Student: The starting design is a 94-residue minibinder against a UspA domain-containing protein.

Target: MYETILVATDGSEPANRAVDYAVDLASTFDAELCAISVVDIRRYGDTMLSGDTSIVGDLERRGTELLEDAQTRTGVDVSTELRRGRPHEEIARFAEESDADLIVVGNRGLGSSAEIGSTAERVVRYVDRPVLTV

Starting design: MSEKKKKLLMKILDGVVGDLKMNTPMGFLYTKNFLLIIKWFFKYFRIDDEKIKSFAREVLEETKEGLKKVNVEEKLRKEILEIIKEIEELIAAN

Structure prediction before any mutation:
């Protein structure tokens, strides 16, 4: 039975389907839910990773707030994790660290940014664990 | 099984139907992952609703037919067919 479900979000506001699915699955299987947000360093460069007023710092705060809002909205106990790096690599690394049985990612390719669809495709190809793209 | 859990399983089965309409090798990689969740449902819950079982069987048959039409890597094809067989056995035991 699944004991740990990992849901990934890119910090964007539209990606609620993945969270909703992950919550429903965690409730259904009585599994722990972990949520990860990755600040994509390819978009902002390494020189933007320092200082209290950096763009990266603002994105990290927004990611933290999104994860906290999801926990408040769902009533499910959600562990939260914020990372910097390439999304698919950090998602895979955290899935191994948490021994996740399932990874849930949003598929926004239907009328959405190709970058979001590309991340989901990379996660599915990159990890050696079941990945649900919703 | 609760009505909430039935609705979730039906959403997941609908997800396979949607992915099959892609008619692409990538669509079948997504399909494999949905089938693993469907297997979980039939393995860990008693599902005696004949409408759900019938729909699940239809989805599995559509997946097999889709595999004949798309040039899917042999490893992935074998994985999907094996998961389908496991689900069919679980449905029969439920």
């Amino acid at each position: 039975m699944y004991e740990t479900i990992l849901v990934a979000t890119d910090g964007s506001e539209p990606a609620n389907r993945a969270v909703d699915y992950a919550v429903d699955l965690a409730s259904t299987f009585d599994a722990e839910l972990c949520a990860i947000s990755v600040v994509d360093i390819r978009r902002y460069g390494d020189t933007m990773l320092s200082g209290d007023t950096s763009i990266v710092g603002d994105l990290e705060r927004r990611g933290t707030e999104l994860l906290e809002d999801a926990q408040t909205r769902t009533g499910v106990d959600v562990s939260t994790e914020l990372r910097r790096g390439r999304p698919h690599e950090e998602i895979a690394r955290f899935a191994e660290e948490s021994d996740a049985d399932l990874i849930v990612v949003g598929n926004r390719g239907l009328g959405s940014s190709a970058e979001i669809g590309s991340t989901a495709e990379r996660v599915v190809r990159y990890v050696d664990r079941p990945v649900l793209t919703v | 099984m609760s009505e909430k859990k039935k609705k979730l399983l039906m959403k997941i089965l609908d997800g396979v139907v949607g992915d099959l309409k892609m008619n692409t090798p990538m669509g079948f990689l997504y399909t494999k992952n949905f089938l693993l969740i469907i297997k979980w449902f039939f393995k860990y819950f008693r599902i005696d609703d004949e409408k759900i079982k019938s729909f699940a069987r239809e989805v599995l048959e559509e997946t097999k037919e889709g595999l004949k039409k798309v040039n899917v890597e042999e490893k992935l094809r074998k994985e999907i067919l094996e998961i389908i067989k496991e689900i069919e056995e679980l449905i029969a035991a439920n």

How does the binder sit?

Tutor: Its first helix lays K5, L8, K11 and I12 along the target helix spanning Y21 to F29. Its second runs from M26, beside target E121 and V124, past the target's C-terminal strand to Y44, beside target M1. These structures and all the outcomes are computed predictions, not measurements. Substitutions are always in the binder, and each round starts from the baseline, the best design so far.

Student: Binder Y44 touches target M1 and hydrogen-bonds to its backbone. Suppose I claim Y44F improves predicted binding. Do you agree?

Tutor: I disagree; it's about equal, so Y44 stays. Phenylalanine loses the hydrogen bond but rests against target M1 and F29, suggesting that the hydroxyl adds little.

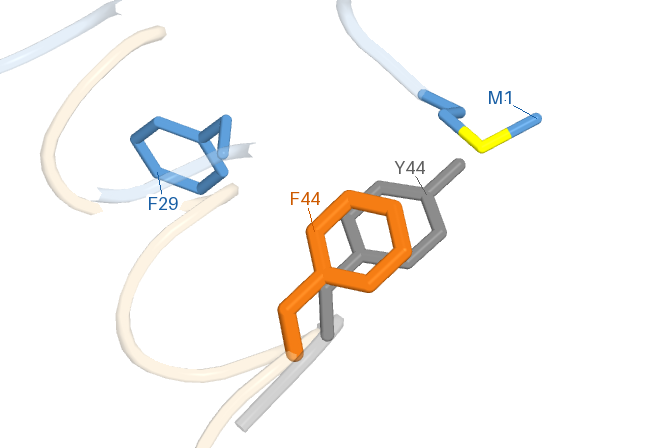
Y44F beside target M1 and F29, with the old side chain gray, the new one orange and target residues blue. In every panel, a dashed line is a polar contact in that particular model; some don't hold up in repeat predictions, and the text doesn't count them.

Student: K5, in the first helix, leans on target T28. Does K5S make a better or a worse predicted binder?

Tutor: A better one, and it becomes the baseline. Serine hydrogen-bonds to T28. A short polar side chain probably meets that threonine more easily than a long, flexible lysine.

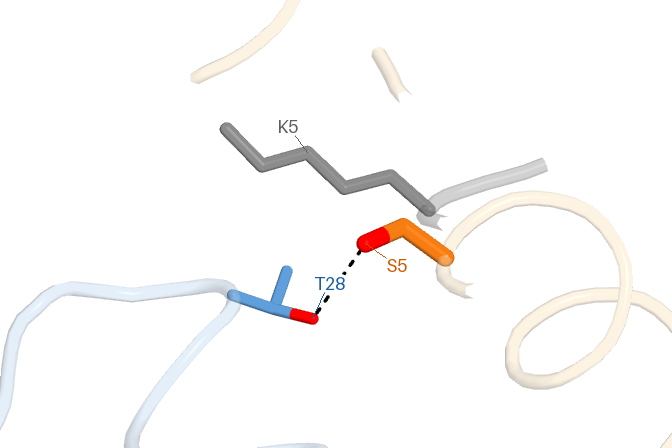
K5S beside target T28.

Student: K11 lies against target Y21. What is the net effect of K11G?

Tutor: A loss in predicted binding, so K11 stays. Glycine makes no lasting contact with the target. The likely costs are uncovering the tyrosine ring and loosening the binder's helix.

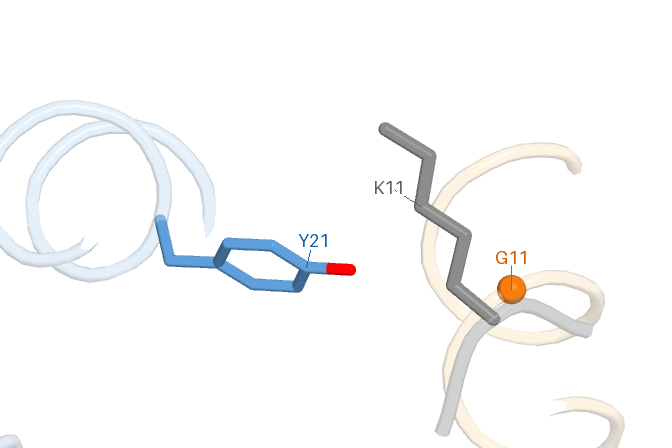
K11G beside target Y21.

Student: L8 touches target Y21, D24 and L25, while M26 touches target E121, V124 and R125. My claim is that L8E+M26V improves modelled binding. Agree or disagree?

Tutor: Disagree; it's far worse, with no reliable placement on the target. Glutamate would put a charge near acidic D24 and nonpolar L25, and valine has less reach than methionine. Either could be responsible, and neither is kept.

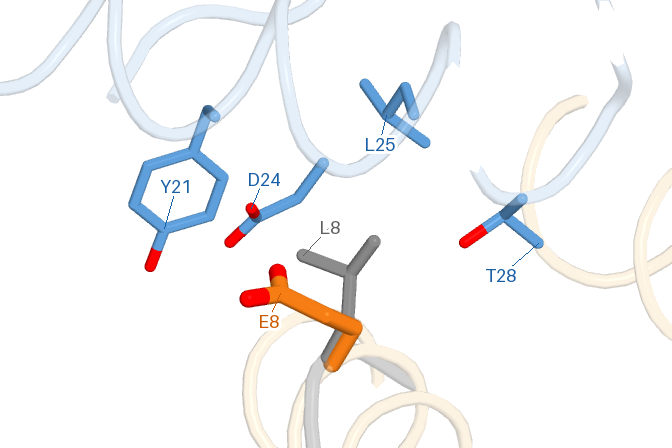
L8E, overlaid on the baseline pose, with target Y21, D24, L25 and T28.

Student: In this baseline, Y44 bonds to the backbone of target M1 and touches target Y2 and F29. Is Y44I better or worse?

Tutor: It is predicted to bind worse. Isoleucine retains only F29, while binder W40 trades target L102 for M1. Since phenylalanine is tolerated, the aromatic ring seems to matter more than the hydrogen bond.

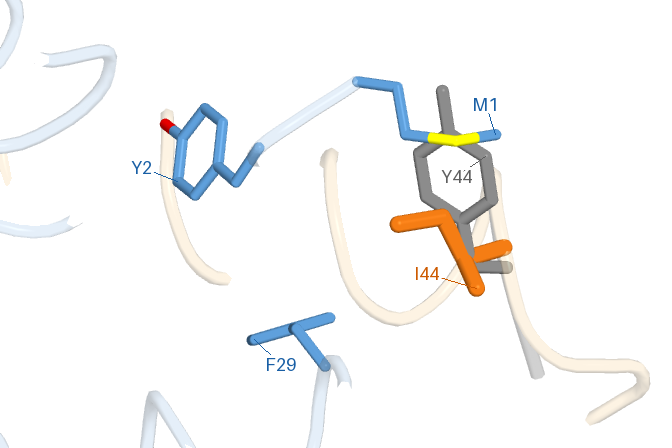
Y44I with target M1, Y2 and F29.

Student: L8 sits against target Y21, D24 and L25, and I37 against target L102, on a strand. What does L8W+I37M do overall?

Tutor: It brings a large predicted loss, and the pose becomes uncertain. Tryptophan may be too bulky for leucine's place on the target helix, though this round cannot separate its effect from methionine's.

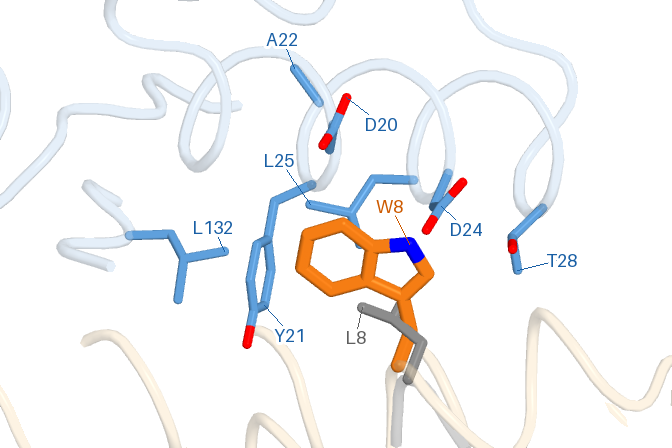
L8W, overlaid on the baseline pose, with target residues including Y21, D24, L25 and L132.

Student: N33 touches target V131 and hydrogen-bonds to its backbone, and F34 touches target L132. Would you agree that N33Y+F34L is a better predicted binder?

Tutor: No, it's far worse, and no dependable pose emerges. Asparagine's amide suits the exposed backbone of a strand, an arrangement tyrosine is unlikely to reproduce. Losing the ring at 34 may also contribute.

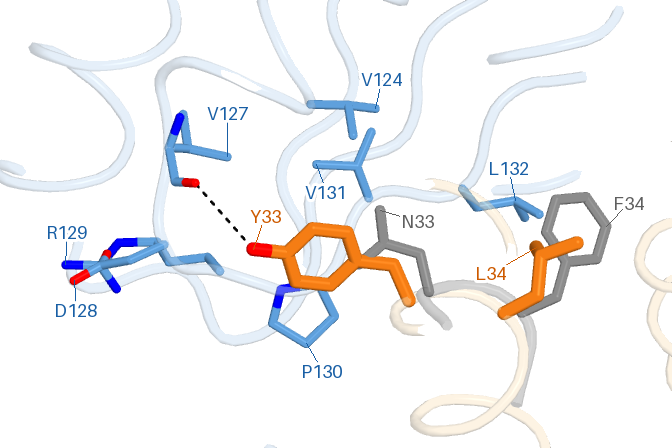
N33Y+F34L with target residues including V124, P130, V131 and L132.

Student: S5 hydrogen-bonds to target T28. Does S5N help or hurt?

Tutor: It hurts predicted binding, so serine stays. Asparagine both bonds to T28 and rests against it, and binder D19 gains a salt bridge with target R108. The contacts don't explain this loss.

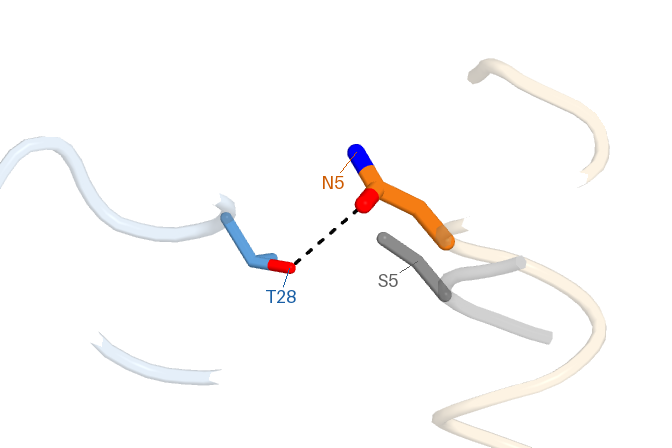
S5N beside target T28.

Student: Y30, in the second helix, touches target V124 and T133. What is the net result of Y30W?

Tutor: A loss in computed binding. Tryptophan keeps both partners, but binder Y44 loses touch with target Y2. Perhaps the larger ring nudges the helix and disturbs its far end.

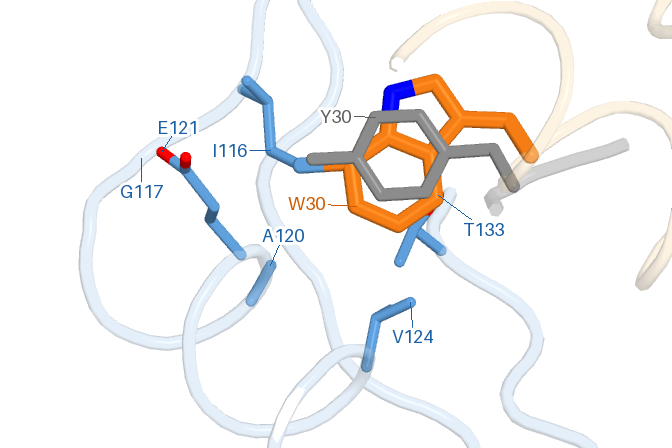
Y30W with target residues including I116, E121, V124 and T133.

Student: K11 rests on target Y21, and N33 bonds to the backbone of target V131. I claim K11R+N33Y improves predicted binding. Agreed?

Tutor: No; it's far worse, and the binder cannot be placed with confidence. Both rounds containing N33Y end this way, which casts suspicion on it, although it never appears alone.

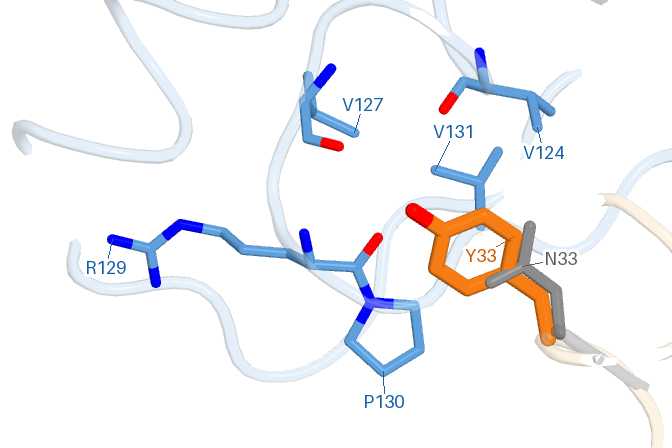
N33Y, overlaid on the baseline pose, with target V124, V127, R129, P130 and V131.

Student: F41 in the second helix and F45 in the following loop both touch target T28 and F29. Is F41Y+F45Y a better or a worse binder in the prediction?

Tutor: A far worse one, without a trustworthy pose. The added hydroxyls may crowd the site or be buried without partners, but I can't say which position objects. The baseline still carries only K5S.

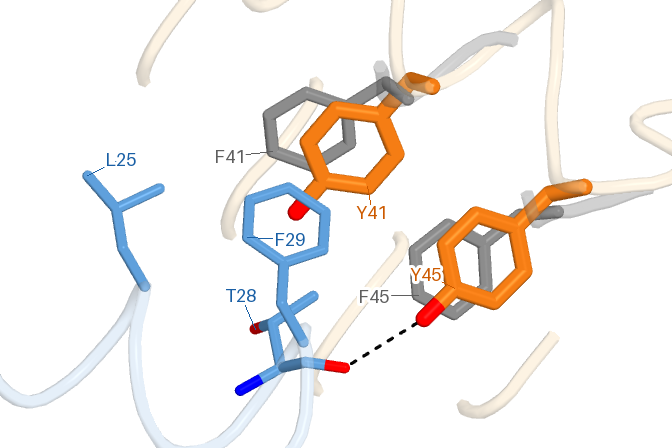
F41Y+F45Y with target L25, T28 and F29.

Student: G15, in the first helix, has no consistent target contact. What is the net effect of G15I?

Tutor: A predicted gain in binding, and it joins the baseline. Isoleucine reaches target Y21. Binder F34 adds target T133 and V134, and binder I37 adds target Y2, while binder W40 loses its hydrogen bond to Y2 and its contacts with target D101 and L102. The new side chain probably fills a gap, and replacing glycine may steady the helix.

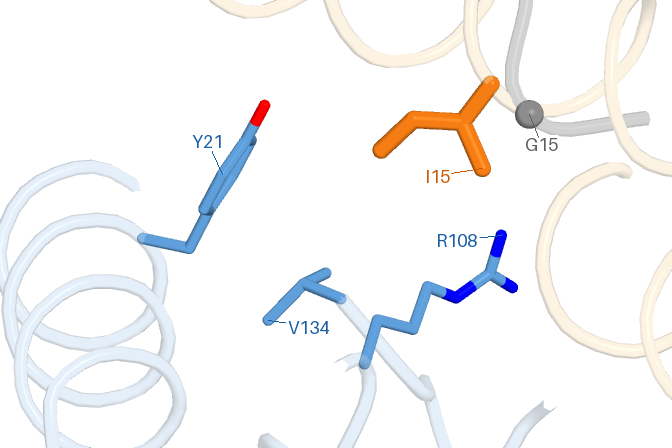
G15I with target Y21, R108 and V134.

Student: I37 now touches target Y2, L102 and L132. Say I claim I37L improves expected binding. Do you agree?

Tutor: I disagree; it's about equal, and isoleucine stays. Leucine keeps Y2 and L132 and exchanges L102 for target L25 and F29. This hydrophobic patch apparently accepts either shape at this size.

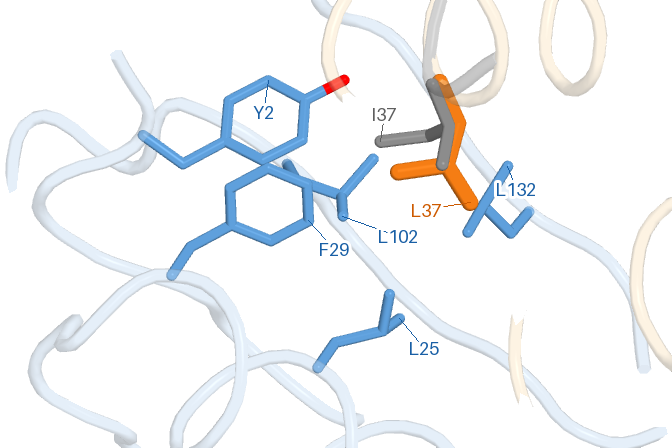
I37L with target Y2, L25, F29, L102 and L132.

Student: K4, in the first helix, forms a salt bridge with target D24. Is K4R better or worse?

Tutor: Neither; predicted binding stays comparable, so lysine remains. Arginine makes the same bridge, suggesting that either positive side chain serves.

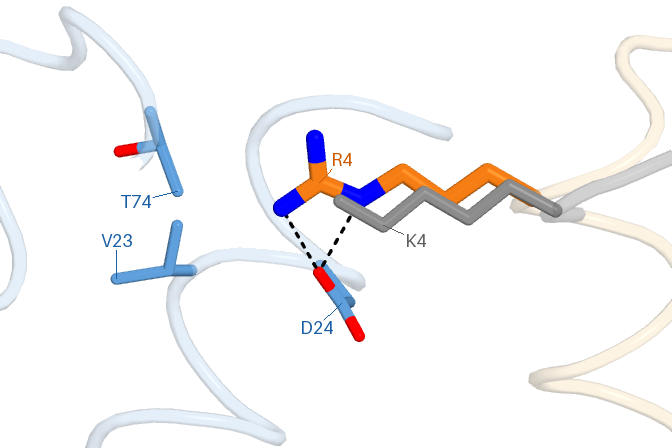
K4R with target V23, D24 and T74.

Student: S5 now both touches target T28 and hydrogen-bonds to it. What does S5Y do on balance?

Tutor: It weakens modelled binding. Tyrosine only grazes T28, and binder F34 and W40 lose target T133 and M1, respectively. With lysine and asparagine also trailing serine, this position appears to prefer a small side chain.

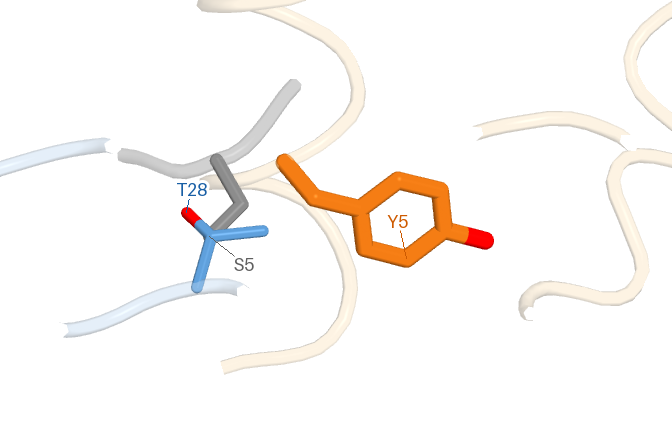
S5Y beside target T28.

Student: Y30 touches target V124 and T133, and W40 touches target M1, Y2 and F29. My claim is that Y30M+W40E improves predicted binding. Agree or disagree?

Tutor: Agree, and both enter the baseline. Methionine reaches I116 in a target loop. Glutamate hydrogen-bonds to the backbone of M1 while still touching Y2 and F29, and binder I15 adds target V134. A flexible chain may suit the loop, and a carboxylate the exposed N-terminal backbone, but neither substitution can take the credit alone.

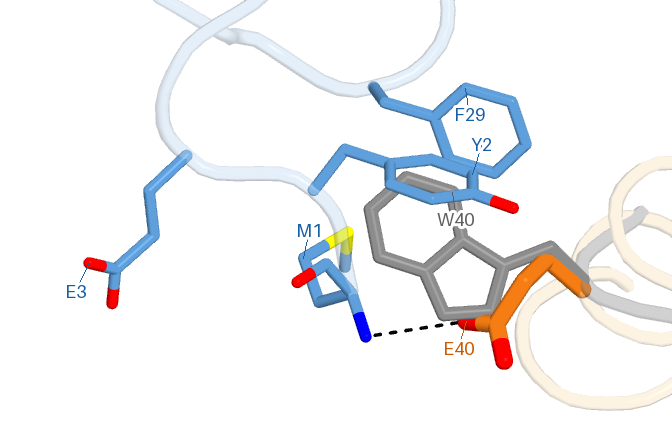
W40E with target M1, Y2, E3 and F29.

Student: I37 still sits among target Y2, L102 and L132. Does I37W make the binder better or worse?

Tutor: Far worse in the prediction. Tryptophan keeps those neighbours and adds target L25 and F29, but binder E40 loses its bond to target M1, and binder S5 no longer nestles against target T28. The large ring probably acts as a wedge, gaining local contact at the expense of the overall fit.

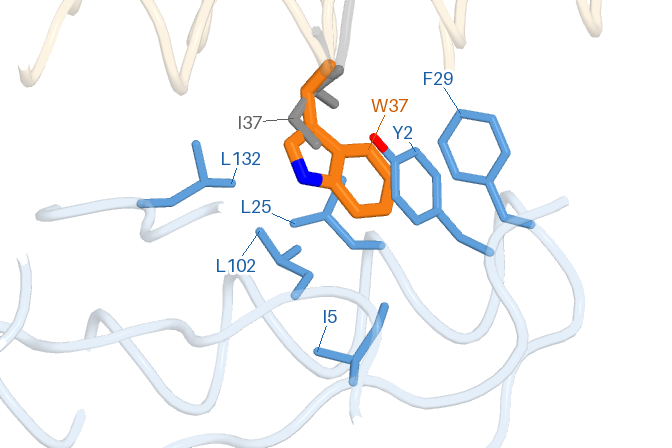
I37W with target Y2, I5, L25, F29, L102 and L132.

Student: F34 lies along target L132, T133 and V134. What is the net effect of F34H?

Tutor: A gain in predicted binding, and it is kept. Histidine still touches L132 and hydrogen-bonds to the backbone of T133, though it gives up V134, and binder N33 loses target P130. A polar ring likely suits this strand because it can both cover a side chain and satisfy the backbone.

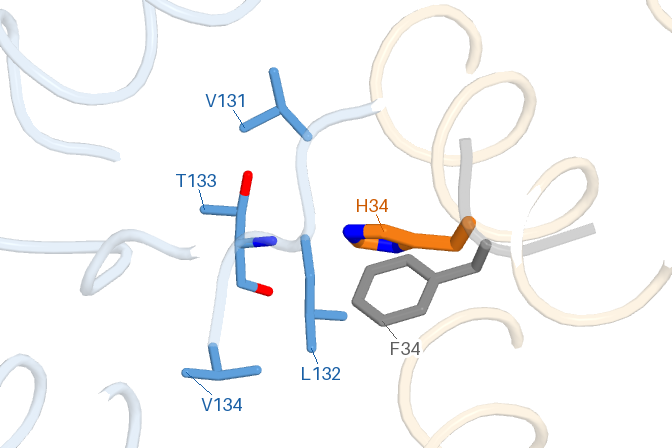
F34H with target V131, L132, T133 and V134.

Student: Which design comes out best overall?

Tutor: The one carrying K5S+G15I+Y30M+F34H+W40E. It is predicted to bind far better than the start, with a confidently modelled interface.

Final design: MSEKSKKLLMKILDIVVGDLKMNTPMGFLMTKNHLLIIKEFFKYFRIDDEKIKSFAREVLEETKEGLKKVNVEEKLRKEILEIIKEIEELIAAN

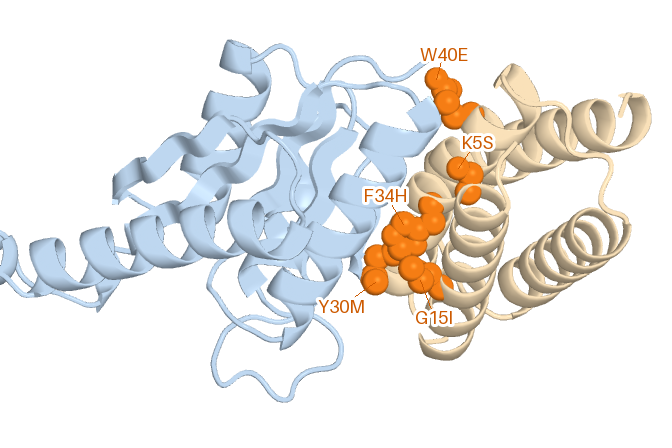
The final complex, with the target pale blue, the binder pale orange and side chains that differ from the start as orange spheres.

Student: So what does this target want from a binder?

Tutor: The predictions favor a closely fitted hydrophobic surface with well-placed polar groups. Along the target helix from Y21 to F29, that means leucine at binder position 8, isoleucine at 15, a long side chain such as lysine at 11, and phenylalanines at 41 and 45. A small serine at 5 suits target T28, and lysine or arginine at 4 pairs with target D24.

In the second helix, they favor isoleucine or leucine at 37 and an aromatic ring at 44. Binder N33, H34 and E40 supply hydrogen bonds to the target backbone at V131, T133 and M1, while methionines at 26 and 30 cover target I116. The preferences at 8, 26, 30, 33, 40, 41 and 45 are less certain, because they rest on paired substitutions.

They disfavor tryptophan at 30 or 37, glycine at 11 or 15, isoleucine at 44 and larger residues at 5. The paired rounds also counsel against charge or bulk at 8 and tyrosine at 33, 41 or 45. A side chain that fits its site tends to fare better than one that merely touches more of the target.